# Editing an antibody Fv against a GNAT family acetyltransferase

The target was a GNAT family acetyltransferase from Bacillales: MGFTYRTDIPDMDEYYSLYQSTGWNADGLWTKEHMHMALKNSWHVLTVYEDNRLVASGRIVSDGVIQCYVCDMIVLPAYQKQGLGRVVMDQLINHCRSRGIRWIQLSSAQGKSGFYTQFGFQERPAGAPGMTLFL

The starting Fv, with heavy (H:) and light (L:) chains each numbered sequentially, was: VH: QVQLQESGPGLVAPSQSLSITCTVSGFSLTSYEVNWVRQPPGKGLEWLGMIWEDGRTDYNSALKSRLSISKDNSKSQVFLKMNSLHTDDTARYYCARDDNDYLDYWGQGTTLTVSS VL: DIVLTQSPASLSASVGETVTITCRASGNIYRALAWYQQKQGKSPQLLVYSARRLEDGVPSRFSGSGSGTQYSLKINSLQPEDFGSYYCQHAFNLPYTFGGGTKLEIK

A model of the two together, with the target as the first chain:
Amino acid sequence: MGFTYRTDIPDMDEYYSLYQSTGWNADGLWTKEHMHMALKNSWHVLTVYEDNRLVASGRIVSDGVIQCYVCDMIVLPAYQKQGLGRVVMDQLINHCRSRGIRWIQLSSAQGKSGFYTQFGFQERPAGAPGMTLFL
Amino acid sequence: QVQLQESGPGLVAPSQSLSITCTVSGFSLTSYEVNWVRQPPGKGLEWLGMIWEDGRTDYNSALKSRLSISKDNSKSQVFLKMNSLHTDDTARYYCARDDNDYLDYWGQGTTLTVSS
Amino acid sequence: DIVLTQSPASLSASVGETVTITCRASGNIYRALAWYQQKQGKSPQLLVYSARRLEDGVPSRFSGSGSGTQYSLKINSLQPEDFGSYYCQHAFNLPYTFGGGTKLEIK
């Protein structure tokens, strides 16, 4: 109890703070304005608050028809192991299901694939890795 | 190969303090959380607390005032300290590796008897 | 704190039978449930995680199921090495809590 789940776009500064807790943007490549626009362009956004503090999030990029890609699953370190990641993932999957999407994908952070396999995600075959390119 | 092994004093008088060491091998304490669980003779399992990869700790609230968990990453050791021992603290104490919220490897446990 | 109610507390069965142990949670745990086997004098061993996933090396005669607040461990074709105690544990949030255990005795 004490957690509020929302689907509207969070405050720009609060989301930036949440994102920066991951260490993913240590080089400062993405500004808070980039992050805010990414949320606005997302097919679905789910955020978690304790009182008025943003403590967790997840978002989906999708064509709305064939597949969904789950991005930026974040739980503040102090709020981990309180069930937030599981509830967010469950709600994102249910959203995809309710919209008729049968194909959900994501890229797991290092060491975190075990969390996602619990929801039915499978690692790609050994000979068919995910591919990434930074320009 | 993942292993955990607890070592402790065995027998301790009431009101004194306990220190148990969990020595791990086959994994790094910077990559996995470690939990402490105890089991009184003939009874079920009770979670005591854990230490995170980054050194943060969480404790069973009923025992928090008496517990302290710490670690030494370079020695691959996790330490459980408990103050103000009671006879009710008599139990087998386990350390266990936490892999994505589940305790996949357990030590063999060490028995603590608290008796006058 | 989430309370797990495990039943039965004890169970006797013959080799080759199928048994089911149940675990009821006081609130939704989103399938964050583990089953452990503890043989007399030994430490617990993880059998099932995430309600339905078998830990590596666990025989396929074990299966977990459930969602929400209701969970079960099923053992098909019971073998002599399966006797001992079984515990459920939720991993939804801290503190982790355990069920009271089920002692499985082979007739």

All structures and binding effects described here were computed, and none was measured experimentally.

## L:Glu32 and L:Thr92

The first mutant, with glutamate in place of L:Ala32 and threonine in place of L:Phe92, was predicted to bind far more weakly than the starting design. Both original residues had rested against target Arg86, and L:Phe92 had also met Gly83 and Val87, with a backbone hydrogen bond to Gly83. No reliable pose emerged to show what replaced these contacts.

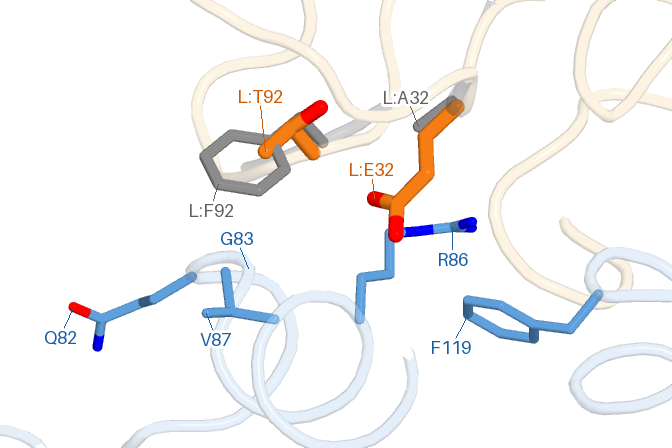
L:Glu32 and L:Thr92 (orange) overlaid on the earlier side chains (gray), near target Gly83, Arg86 and Val87 (blue). Here and below, any dashes link polar atoms that lie close in one sampled model; some don't hold up in repeat predictions, and the text doesn't count them.

## H:His102 and L:Ser92

Histidine in place of H:Tyr102 and serine in place of L:Phe92 were expected to hurt. The tyrosine had hydrogen-bonded to target Gln118, whereas histidine made no lasting contact. Serine only grazed Gln82, Gly83 and Arg86, losing Val87 and the backbone bond. Gains elsewhere apparently did not compensate.

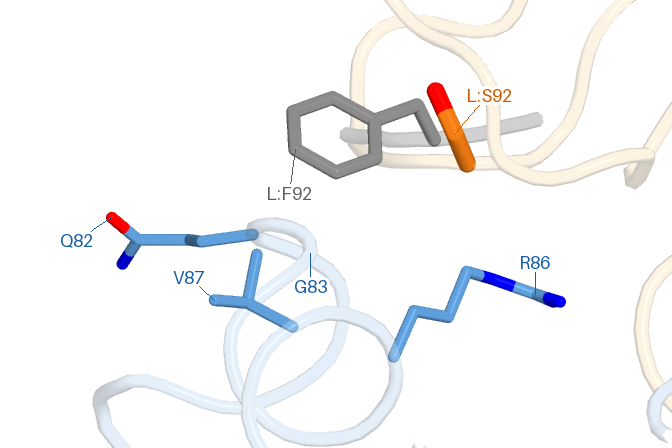
Serine in place of L:Phe92, near target Gly83, Arg86 and Val87.

## L:Gln53 and L:Trp92

With glutamine in place of L:Arg53 and tryptophan in place of L:Phe92, predicted binding was much weaker. The arginine had hydrogen-bonded to the backbone of target Thr117. Tryptophan may have been too bulky beside Gly83, but the mutant could not be placed with confidence.

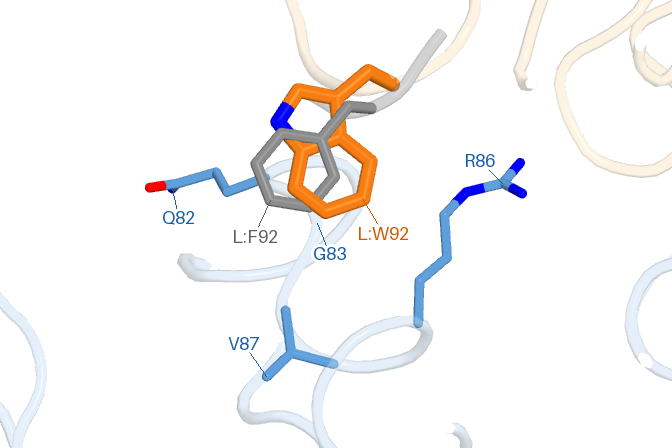
Tryptophan in place of L:Phe92, near target Gly83 and Val87.

## L:Lys30 and L:Ser31

Lysine in place of L:Tyr30, with serine in place of L:Arg31, was expected to hurt greatly. The tyrosine had lain against target Val87 and Asp90, while the arginine had no stable contact. Loss of the ring was therefore the likelier cause, although no dependable pose supported this inference.

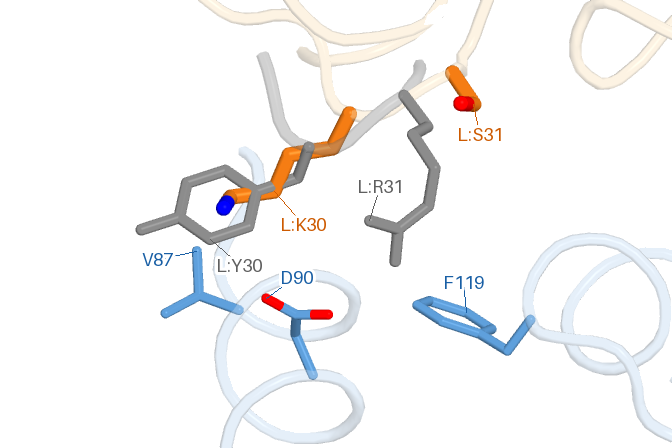
L:Lys30 and L:Ser31, with target Val87, Asp90 and Phe119.

## H:Ala100 and L:Val32

The mutant with alanine in place of H:Asn100 and valine in place of L:Ala32 was predicted to bind far more weakly. The asparagine had touched target Gly114 and Phe115, and its backbone had bonded to Gln118. Either shortening it or crowding Arg86 with valine could have mattered, but the new geometry was uncertain.

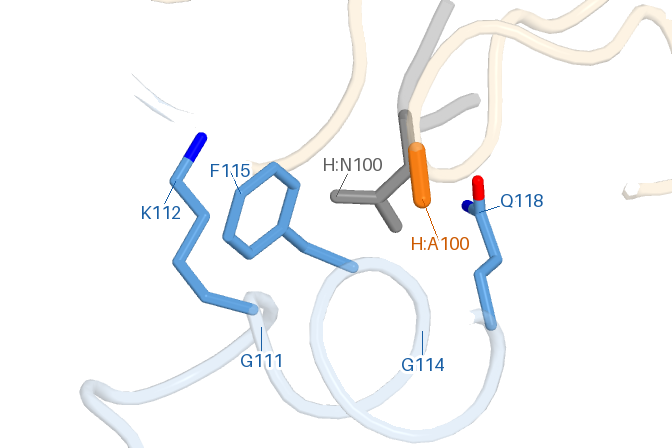
Alanine in place of H:Asn100, near target Gly114, Phe115 and Gln118.

## L:Leu92 and L:Asp93

Leucine in place of L:Phe92 and aspartate in place of L:Asn93 were expected to hurt severely. The asparagine had sat against target Gln82, and aspartate kept its size while adding a negative charge. The modelled complex was too doubtful to reveal new contacts.

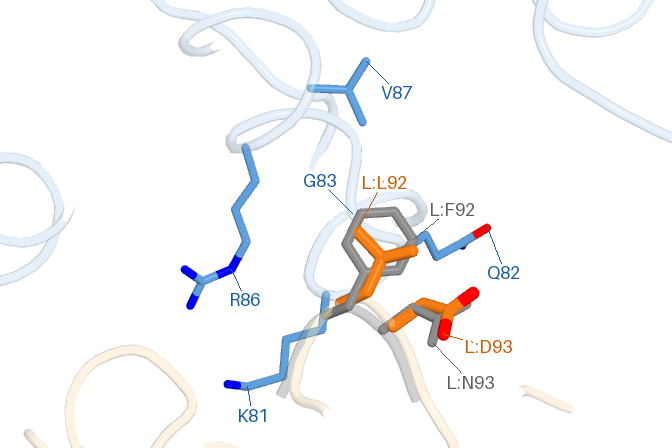
L:Leu92 and L:Asp93, with target Gln82, Gly83 and Arg86.

## H:Gln100 and L:Tyr92

With glutamine in place of H:Asn100 and tyrosine in place of L:Phe92, the Fv was predicted to bind more weakly. Glutamine hydrogen-bonded to the target backbone at Gly111, Gly114 and Phe115. However, L:Tyr92 lost Val87, and Gln118 lost contacts with H:100, H:Tyr102 and L:Ser50, which may have outweighed the new bonds.

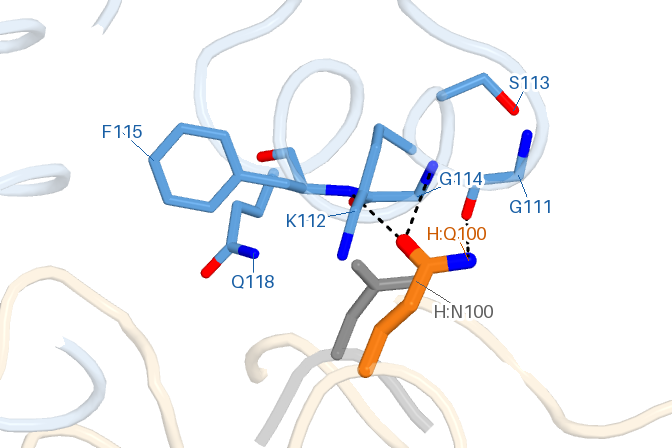
Glutamine in place of H:Asn100, near target Gly111, Gly114 and Phe115.

## H:Trp100 and L:Tyr32

Tryptophan in place of H:Asn100 and tyrosine in place of L:Ala32 gave a large predicted loss of binding. Compact residues had fitted against the target helices at Gly114 and Arg86. Large rings plausibly lacked room there, though no trustworthy pose was available to show this.

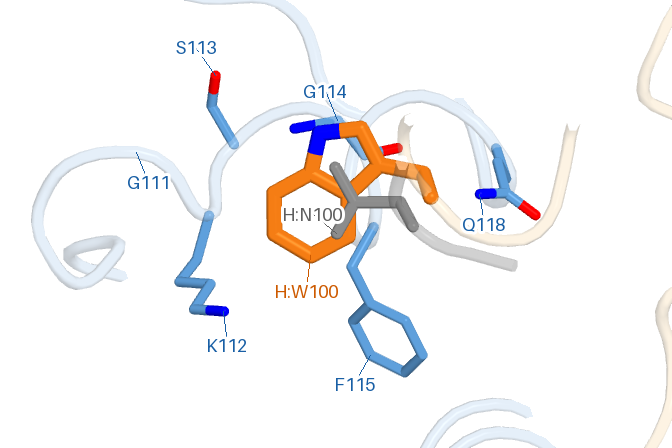
Tryptophan in place of H:Asn100, near target Gly114 and Phe115.

## H:Glu101 and L:Trp92

Combining glutamate in place of H:Asp101 with tryptophan in place of L:Phe92 was expected to hurt greatly. The aspartate had formed salt bridges with target Lys81 and Arg86. Glutamate kept the charge on a longer side chain, but the pose was unresolved and its effect could not be separated from tryptophan's.

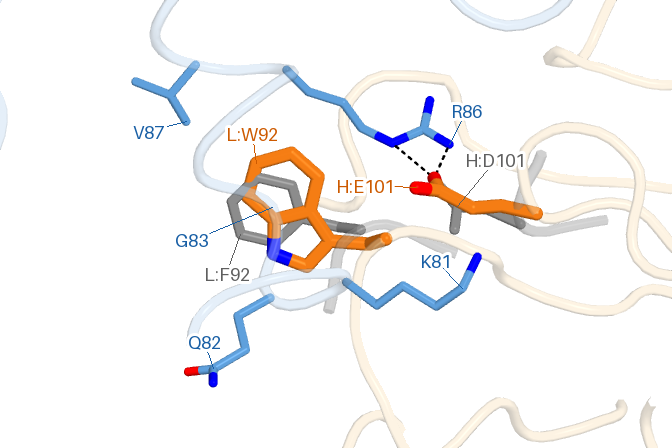
H:Glu101 and L:Trp92, with target Lys81, Gly83 and Arg86.

## L:Leu92 and L:Ser93

The mutant with leucine in place of L:Phe92 and serine in place of L:Asn93 was predicted to bind more weakly. Serine still touched target Gln82, and leucine kept the Gly83 and Arg86 contacts but missed Val87, suggesting that the ring's reach mattered. The earlier leucine mutant differed only by aspartate at L:93 and fared worse, so serine was better tolerated there.

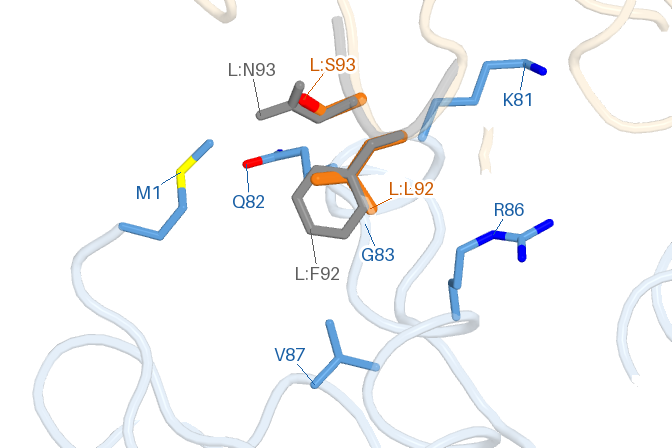
L:Leu92 and L:Ser93, with target Gln82, Gly83 and Val87.

## L:Asn50 and L:Trp92

For asparagine in place of L:Ser50 and tryptophan in place of L:Phe92, far weaker binding was predicted. The serine had nestled against target Gln118 and hydrogen-bonded to its backbone. Like the earlier L:Trp92 mutants, this one had no credible pose, which implicated tryptophan without isolating it.

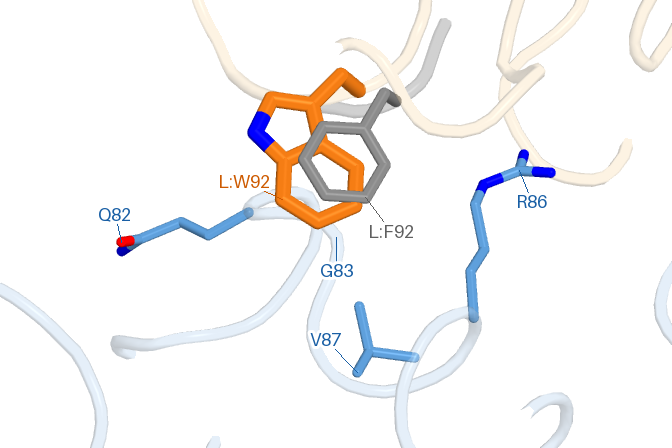
Tryptophan in place of L:Phe92, near target Gly83 and Arg86.

## H:Lys102 and L:Pro49

Lysine in place of H:Tyr102 and proline in place of the framework residue L:Tyr49 were expected to leave binding about unchanged. Neither residue at L:49 steadily touched the target. Lysine gave up the tyrosine's contacts with target Gln118, and L:Ser50 lost its hydrogen bond. A new bond from H:Asn100 to the Gly111 backbone perhaps compensated. The starting design remained the current lead.

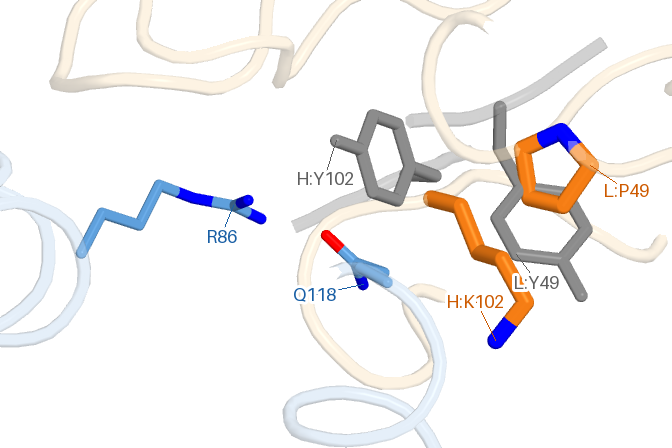
H:Lys102 and L:Pro49, with target Arg86 and Gln118.

## H:Lys100 and L:Thr49

Lysine in place of H:Asn100, with threonine in place of L:Tyr49, was expected to hurt. Lysine bonded to the backbone of target Gly111 but left Gly114, Phe115 and Gln118, while threonine made no persistent contact. L:Ser50 and L:Arg53 also lost their hydrogen bonds, suggesting a looser hold on this helix.

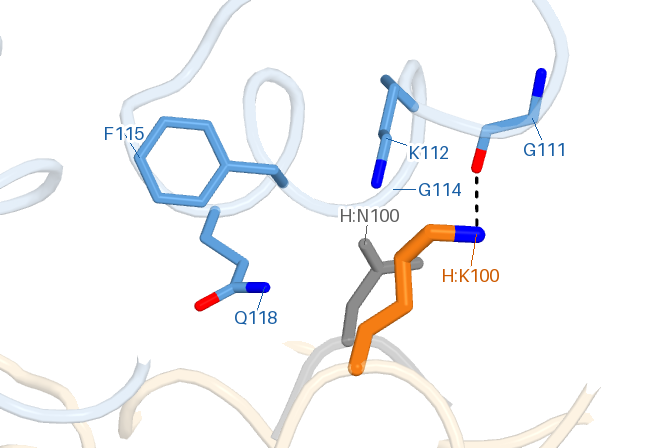
Lysine in place of H:Asn100, near target Gly111, Gly114 and Gln118.

## H:Asp33 and L:Arg93

With aspartate in place of H:Glu33 and arginine in place of L:Asn93, the Fv was predicted to bind more tightly and became the current lead. Glutamate had merely touched target Lys81, whereas the shorter aspartate formed a salt bridge with it. Arginine retained the Gln82 contact. Meanwhile, H:Asp98 and L:Tyr96 lost their bonds to Lys81, and H:Asn100 left Phe115. A better-placed carboxylate might explain the gain, but neither edit was tested alone.

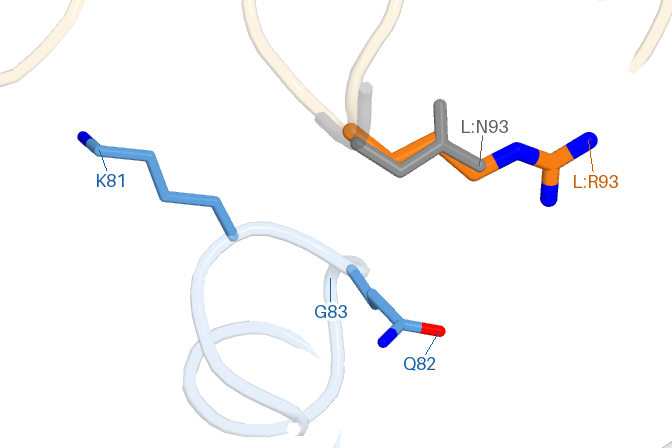
Arginine in place of L:Asn93, near target Lys81, Gln82 and Gly83.

## H:Ile102 and L:Leu53

Added to the current lead, isoleucine in place of H:Tyr102 and leucine in place of L:Arg53 were expected to help, and both were kept. Hydrogen bonds to target Gln118 and Thr117 gave way to two aliphatic side chains against Gln118, perhaps covering it more snugly. H:Asn100 regained Phe115 and bonded to the Gly111 backbone. Arg86 lost its salt bridge with H:Asp101 but gained a bond to the L:Tyr30 backbone.

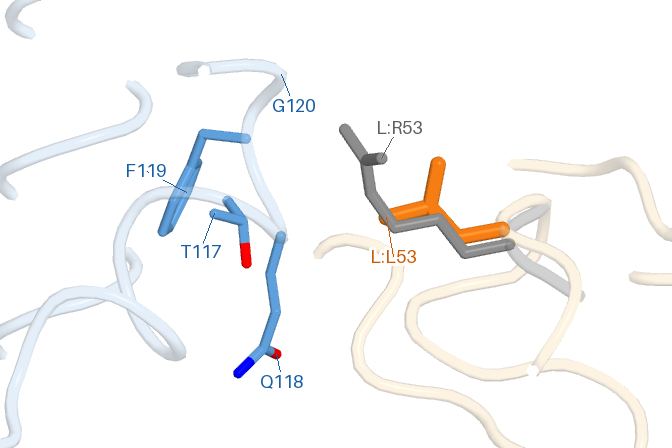
Leucine in place of L:Arg53, near target Thr117 and Gln118.

## The design with H:Asp33, H:Ile102, L:Leu53 and L:Arg93

The best design carried these four edits and was predicted to bind far more tightly than the starting Fv: VH: QVQLQESGPGLVAPSQSLSITCTVSGFSLTSYDVNWVRQPPGKGLEWLGMIWEDGRTDYNSALKSRLSISKDNSKSQVFLKMNSLHTDDTARYYCARDDNDILDYWGQGTTLTVSS VL: DIVLTQSPASLSASVGETVTITCRASGNIYRALAWYQQKQGKSPQLLVYSARLLEDGVPSRFSGSGSGTQYSLKINSLQPEDFGSYYCQHAFRLPYTFGGGTKLEIK

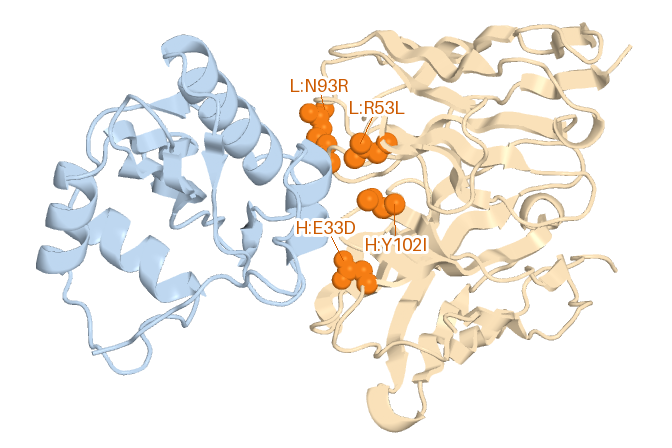
The final complex, with the target pale blue, the binder pale orange and the edited side chains as orange spheres.

Because edits came in pairs, preferences at single positions were largely inferred. Around target Lys81, the predictions favored short acidic side chains at H:33 and H:101, with H:Met50, H:Trp52 and L:Leu94 packed alongside. At Gln118 they favored aliphatic residues at H:102 and L:53, together with the small L:Ser50. Across Gly83, Arg86 and Val87, they favored keeping the rings of L:Phe92 and L:Tyr30 and the compact L:Ala32. Asparagine remained the preferred residue at H:100, against Gly114 and Phe115, and arginine at L:93 was accommodated beside Gln82.

The predictions argued against enlarging L:32, replacing H:Asn100 or placing aspartate at L:93. Above all, every mutant that replaced L:Phe92 was predicted to bind more weakly.